# Designing a minibinder for a Roseovarius DUF6497 protein

How does a small helical protein grip a surface that mixes greasy side chains, charges and exposed backbone? Nonpolar groups favor burial, while polar groups need partners to replace the water they lose. This site on a DUF6497 family protein from Roseovarius poses both demands to a 65-residue minibinder.

Target sequence: MSFLALPSVAEPVTLPSGGQVDLHEILTESGDDAKVTRLRYVTIGYAPDAAGQDSTLRDATFLCQNRALPILSQPTDGQTIIISLADRAAPFGVMDASVAQIFEVFTVRNDTCIWEAF

Starting binder: SEEEIERQADIIFRFHLDILLRRIEAEGGASPAETERRIQGLVRNLESGYLGIDFAATYRRLAAQ

Structure prediction before any mutation:
Amino acid sequence: MSFLALPSVAEPVTLPSGGQVDLHEILTESGDDAKVTRLRYVTIGYAPDAAGQDSTLRDATFLCQNRALPILSQPTDGQTIIISLADRAAPFGVMDASVAQIFEVFTVRNDTCIWEAF
Amino acid sequence: SEEEIERQADIIFRFHLDILLRRIEAEGGASPAETERRIQGLVRNLESGYLGIDFAATYRRLAAQ
Repeated sequence: MSFLALPSVAEPVTLPSGGQVDLHEILTESGDDAKVTRLRYVTIGYAPDAAGQDSTLRDATFLCQNRALPILSQPTDGQTIIISLADRAAPFGVMDASVAQIFEVFTVRNDTCIWEAF
Repeated sequence: SEEEIERQADIIFRFHLDILLRRIEAEGGASPAETERRIQGLVRNLESGYLGIDFAATYRRLAAQ
């Protein structure tokens, strides 16, 4: 399994909640069967928390639909997009409980991000 | 250390479990069986994002309390 890390865009994104985030890292797994793209965002001046979970889901959906899909050159039905929001930059996959981080998983269908409620 | 790994995993799992339970409540609740299915989905999601961490074991420890 391999992935491609793309350079991040420097401009902050203003979210529907009013929060701002920077794109820290894009990871793309390229394999024979399915493509998974992770857009890892860092929040500016706030942290995701459980009380804000509705806002966080709306914000992640916005990022998937309006930032992640345009970045993909050929979005494919069934492709997975994972949006993460973290209160600071951290290496992917490394556990650090002092970092407040959430992940929201979407499946692409008809150029639409469909939230994978688990 | 193993103890520190478990401590951090407990913190992370409880944070995400709180989010999930708040979502279930906002949806009007769920049966115990549906709640369990969603917790198992959360476990899989966390294991994909935190490499090498056994969140299924974390959940089992929490559930035994």

The structures and outcomes here are a model's predictions, plausible but never measured. Each candidate makes substitutions in the binder and is compared with the baseline, the best design so far.

## The binder's first helix

Problem: Is Gln8→Leu with Phe15→Met, both in the first helix, likely to gain or lose affinity?

Solution: Likely to lose a great deal. In the baseline, Gln8 lies against target Met95 and Ala97 and hydrogen-bonds to the Ala97 backbone, while Phe15 meets target Asp49 and Ile102. The candidate has no reliable placement. Leucine cannot make a side-chain hydrogen bond and methionine lacks the flat ring, but either could be responsible.

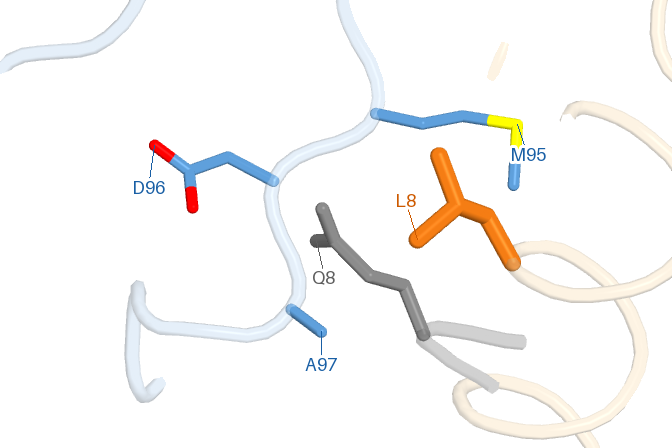
Gln8→Leu beside target Met95, Asp96 and Ala97, with the old side chain gray, the new one orange and target residues blue. These views use one predicted model apiece and draw its polar contacts as dashes; the discussion ignores those that don't recur across predictions.

Problem: What happens to binding with Phe15→Glu and Arg23→Ile, in the same helix?

Solution: Predicted binding gets much weaker. Baseline Arg23 hydrogen-bonds to target Gln53, rests against Trp115 and forms a salt bridge with Glu104. Isoleucine cannot supply those polar bonds, and Glu15 would put an acid near target Asp49. Both are plausible causes, though the model finds no convincing arrangement to inspect.

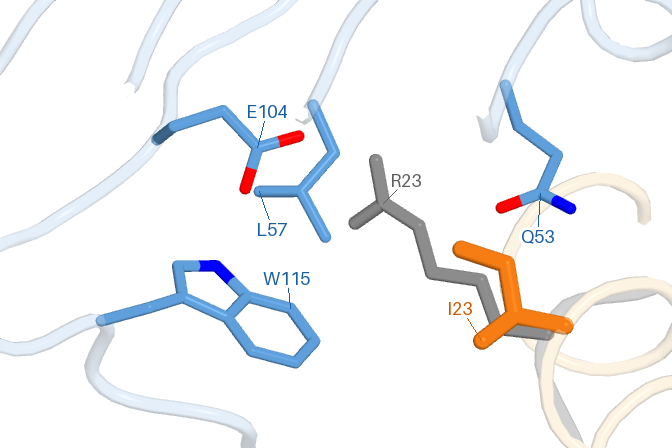
Arg23→Ile, overlaid on the baseline pose, near target Gln53, Glu104 and Trp115.

Problem: A quick check on Ile5→Arg, near the start of this helix: gain, loss or wash?

Solution: A predicted wash. Ile5 only grazes target Met95, whereas arginine lies against it. The position probably sits at the rim, where a charge can stay in water.

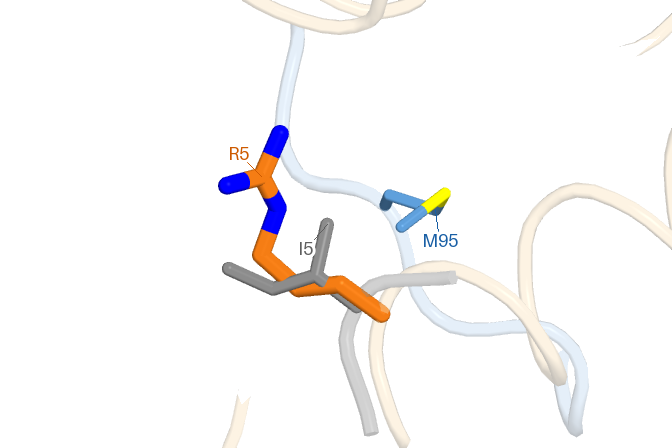
Ile5→Arg beside target Met95.

## The second helix and the following loop

Problem: Is Leu46→Phe, in the second helix, worth synthesizing for tighter binding?

Solution: No, it is predicted to bind far worse. Leu46 just brushes target Phe103, and with phenylalanine no dependable complex emerges. The rigid ring may crowd the interface or the binder's own core.

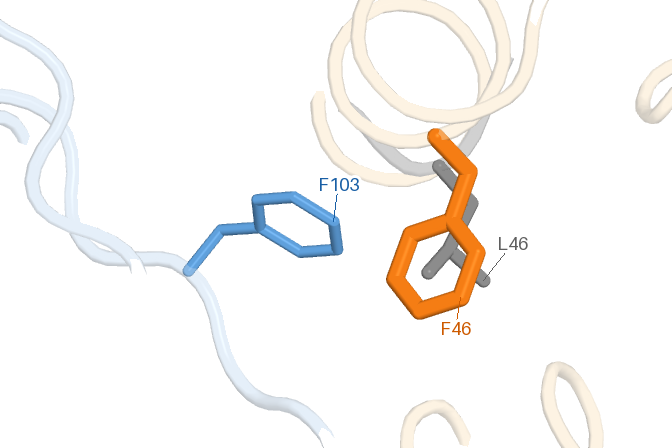
Leu46→Phe beside target Phe103.

Problem: Up, down or flat: how does Ile53→Ala, in the loop after that helix, affect binding?

Solution: Sharply down, in the model. Ile53 presses against target Met95, and the alanine candidate has no trustworthy docking. A lone methyl group probably leaves the methionine poorly covered or the loop unsupported.

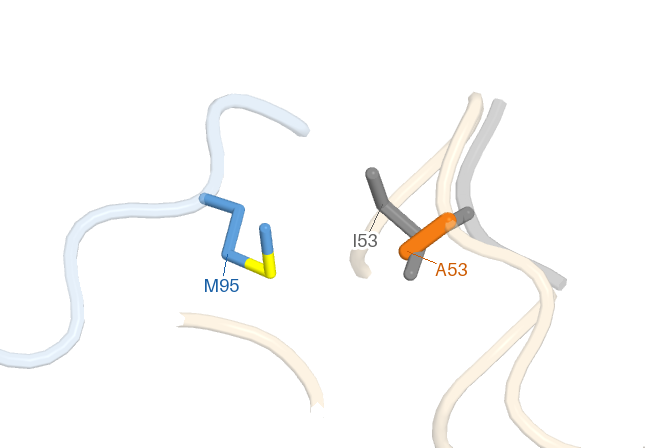
Ile53→Ala, overlaid on the baseline pose, beside target Met95.

## The target's C-terminal end and the region around Gln53

Problem: Should Ile5→Val in the first helix with Leu42→Lys in the second bind worse than the baseline?

Solution: No, it is predicted to bind better, and it becomes the baseline. Val5 settles against target Met95, and Lys42 keeps leucine's contact with target Phe118. Binder His16, Leu20 and Arg22 gain contacts with target Ile102, Phe118 and Gln53, respectively, while binder Arg38 leaves Phe118 and engages Ala117. Lysine may suit this spot because its hydrocarbon stem can cover a ring while its tip stays solvated, but neither substitution is tested alone.

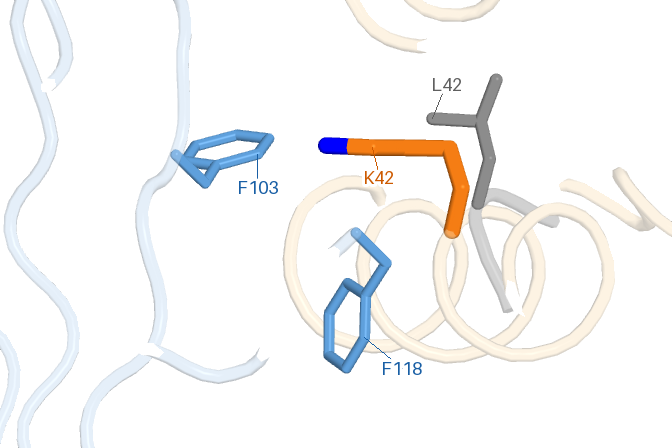
Leu42→Lys near target Phe103 and Phe118.

Problem: Is Asn45→Phe, in the second helix, likely to gain or lose affinity?

Solution: Likely to lose heavily. Asn45 hydrogen-bonds to the backbone of target Phe103 and touches Phe118. Phenylalanine reaches target Ile82, Phe103, Val105 and Phe118 but gives up that bond, and binder His16 and Arg38 lose their contacts with target Ile102 and Ala117. The ring may wedge the surfaces apart, so touching more residues need not mean fitting better.

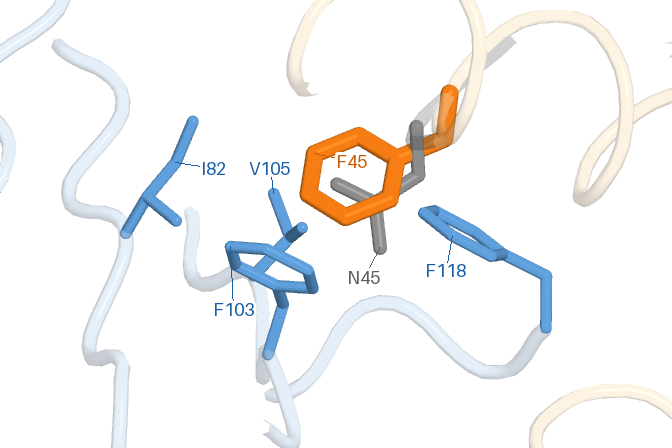
Asn45→Phe among target Ile82, Phe103, Val105 and Phe118.

Problem: What happens with Arg38→His, earlier in the binder's second helix?

Solution: Predicted binding gets weaker. Histidine keeps arginine's hydrogen bond to the backbone of target Ala117 but no longer packs against that residue. Binder Asp18 and Arg22 also slip off target Ala50. Arginine's reach and charge may better suit the end of the target chain.

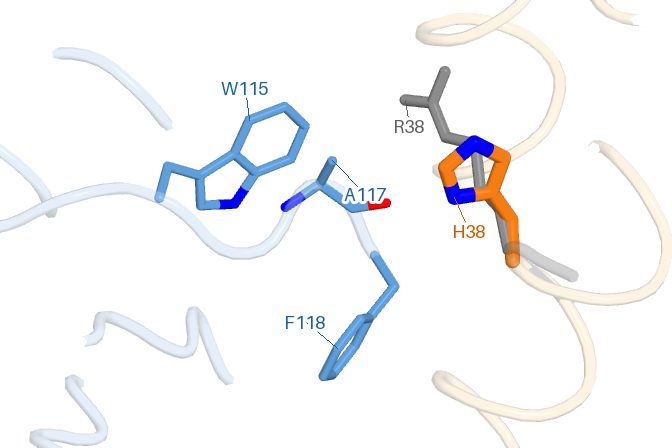
Arg38→His near target Trp115, Ala117 and Phe118.

Problem: Ala26→Arg, late in the first helix: gain, loss or wash?

Solution: A wash, by prediction. Alanine hardly reaches target Gln53, while arginine forms a salt bridge with target Asp54. Binder Asp18 and Arg23 lose packing against target Ala50 and Gln53, respectively. An exposed ion pair often earns little because water already satisfies both charges.

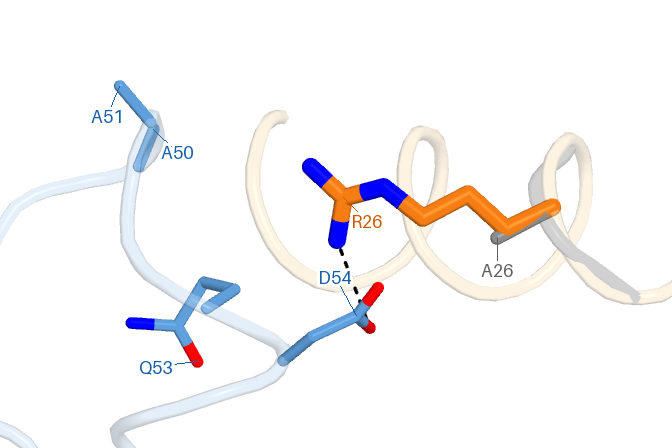
Ala26→Arg near target Gln53 and Asp54.

Problem: Is Lys42→Leu with Asn45→Phe, both in the second helix, worth making?

Solution: No, it is expected to bind much worse. Leu42 retains the contact with target Phe118, and binder Arg38 returns there. Phe45 meets target Ile82, Val105 and Phe118, again without the bond to the Phe103 backbone. Since Asn45→Phe alone fares similarly, this says little about position 42.

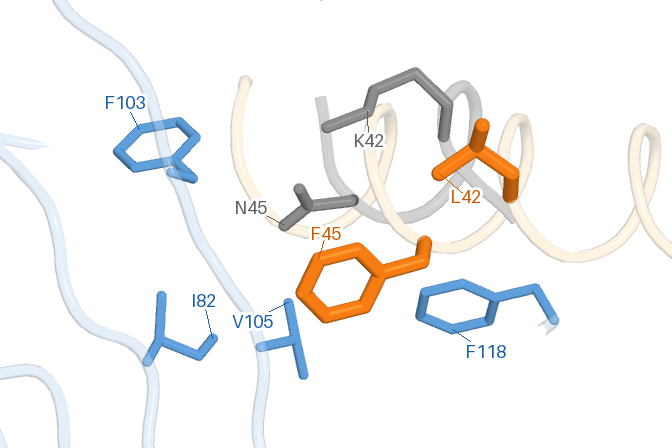
Asn45→Phe and Lys42→Leu near target Ile82, Phe103, Val105 and Phe118.

## Along the two contact helices

Problem: Up, down or flat for Ile12→Leu with Arg22→Thr, both in the first helix?

Solution: Flat, the model predicts. Leu12 covers target Met95 and Ala97 as isoleucine does, consistent with their similar size and greasiness. Thr22 keeps arginine's contact with target Gln53 but loses Ala50, and binder Ile19 picks up target Asp49.

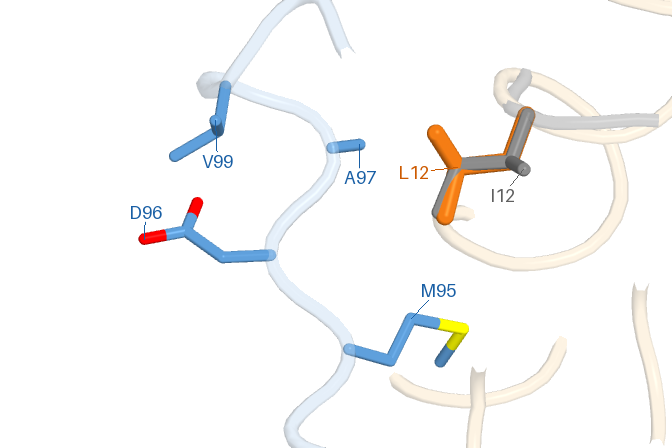
Ile12→Leu near target Met95, Asp96, Ala97 and Val99.

Problem: Should Leu20→Phe with Arg23→Thr, also in the first helix, bind worse than the baseline?

Solution: Yes, far worse in the prediction. Leu20 rests on target Phe118, whereas phenylalanine only skims Ala117. Thr23 scarcely reaches target Gln53, losing arginine's hydrogen bonds, its Trp115 contact and its Glu104 salt bridge. That polar network is a likely cause, but Phe20 may share the blame.

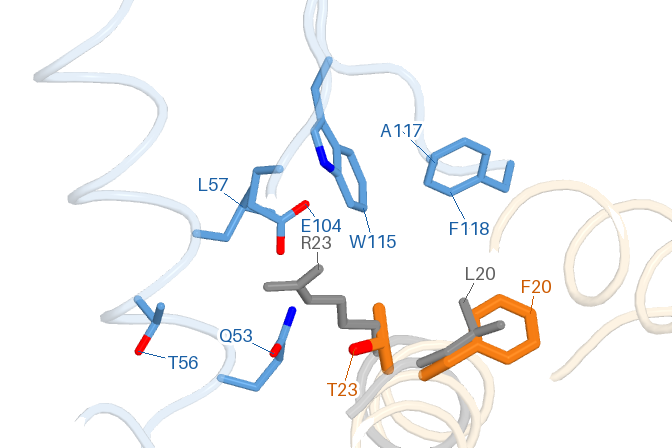
Arg23→Thr and Leu20→Phe near target Gln53, Glu104, Trp115, Ala117 and Phe118.

Problem: Is Arg38→Tyr with Gly49→Phe, both in the second helix, likely to gain or lose affinity?

Solution: Likely to lose a lot. In the baseline, binder Arg38 holds target Ala117, and Gly49 lightly touches the target's own Arg38, Phe92, Gly93 and Phe103. The candidate's placement is uncertain. Either ring might be too bulky, and the lost positive charge may matter too.

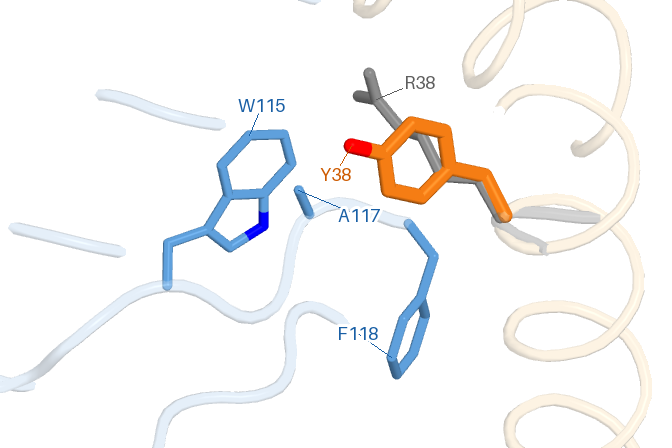
Arg38→Tyr, overlaid on the baseline pose, near target Trp115, Ala117 and Phe118.

Problem: What happens with Ile19→Ala, in the first helix?

Solution: Modelled binding weakens. Alanine still touches target Ala50, but binder Asp18 and Arg22 lose that residue, and Arg22 also loses target Gln53. Isoleucine's bulk probably helps seat this stretch of helix.

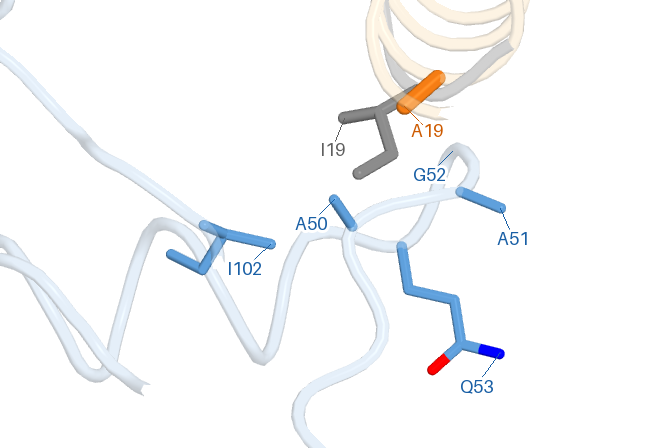
Ile19→Ala near target Ala50, Gln53 and Ile102.

## Around the target loop from Phe92 to Met95

Problem: Phe55→Leu, in the binder's third helix: gain, loss or wash?

Solution: A predicted loss. Phe55 makes only glancing contact with target Met95, leucine makes no lasting target contact, and binder Asp18 leaves target Ala50. These small changes explain little; the ring may instead brace the binder's fold.

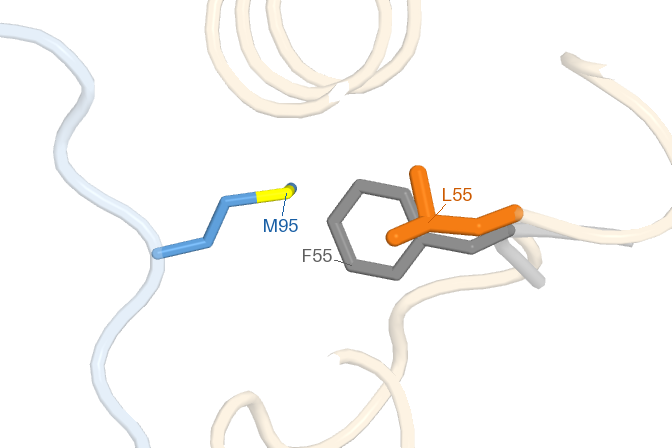
Phe55→Leu beside target Met95.

Problem: Is Gly49→Glu, at the end of the second helix, worth synthesizing?

Solution: Yes, it is predicted to bind better, and it becomes the baseline. Where glycine makes only faint contacts, glutamate forms a salt bridge with target Arg38, lies against Phe103 and makes a backbone-to-backbone hydrogen bond with Gly93. Binder His16 and Tyr50 gain contacts with target Phe103 and Val94, respectively. Lys42 replaces Asn45 in bonding to the Phe103 backbone, and Val5 leaves target Met95. Glutamate probably succeeds by filling space and pairing a charge at once.

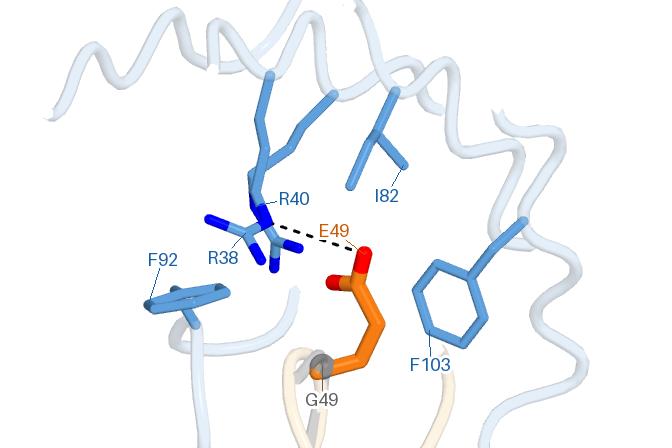
Gly49→Glu among target Arg38, Arg40, Ile82, Phe92 and Phe103.

## What this target wants

The best design carries Ile5→Val, Leu42→Lys and Gly49→Glu. It is predicted to bind far better than the starting binder, with a confidently modelled interface.

Final binder: SEEEVERQADIIFRFHLDILLRRIEAEGGASPAETERRIQGKVRNLESEYLGIDFAATYRRLAAQ

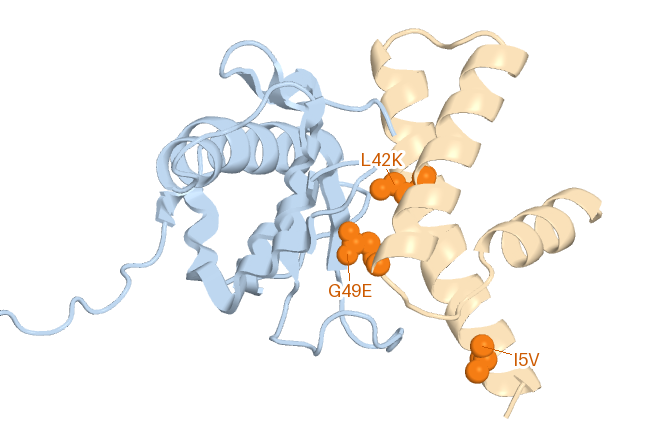
The final complex, with the target pale blue, the binder pale orange and side chains that differ from the start as orange spheres.

The predictions favor nonpolar cover for target Met95, supplied by binder Ile53, Tyr50 and an aliphatic residue at 12. They also favor keeping the bulk of binder Ile19 against target Ala50, leucine at 46 beside target Phe103, and Phe55 in the third helix.

Among the binder's polar positions, they favor glutamate at 49 facing target Arg38, arginine at 38 by target Ala117, and asparagine over phenylalanine at 45. Binder Arg23, paired with target Glu104, looks worth keeping, as do Gln8, Phe15, Leu20 and Lys42, though the evidence for these comes only from paired substitutions. Binder positions 5, 22 and 26 appear tolerant.

The predictions argue against putting rings at binder positions 45 and 46 or trimming Ile19 and Ile53 to alanine, and they give little reward for an extra salt bridge at the rim.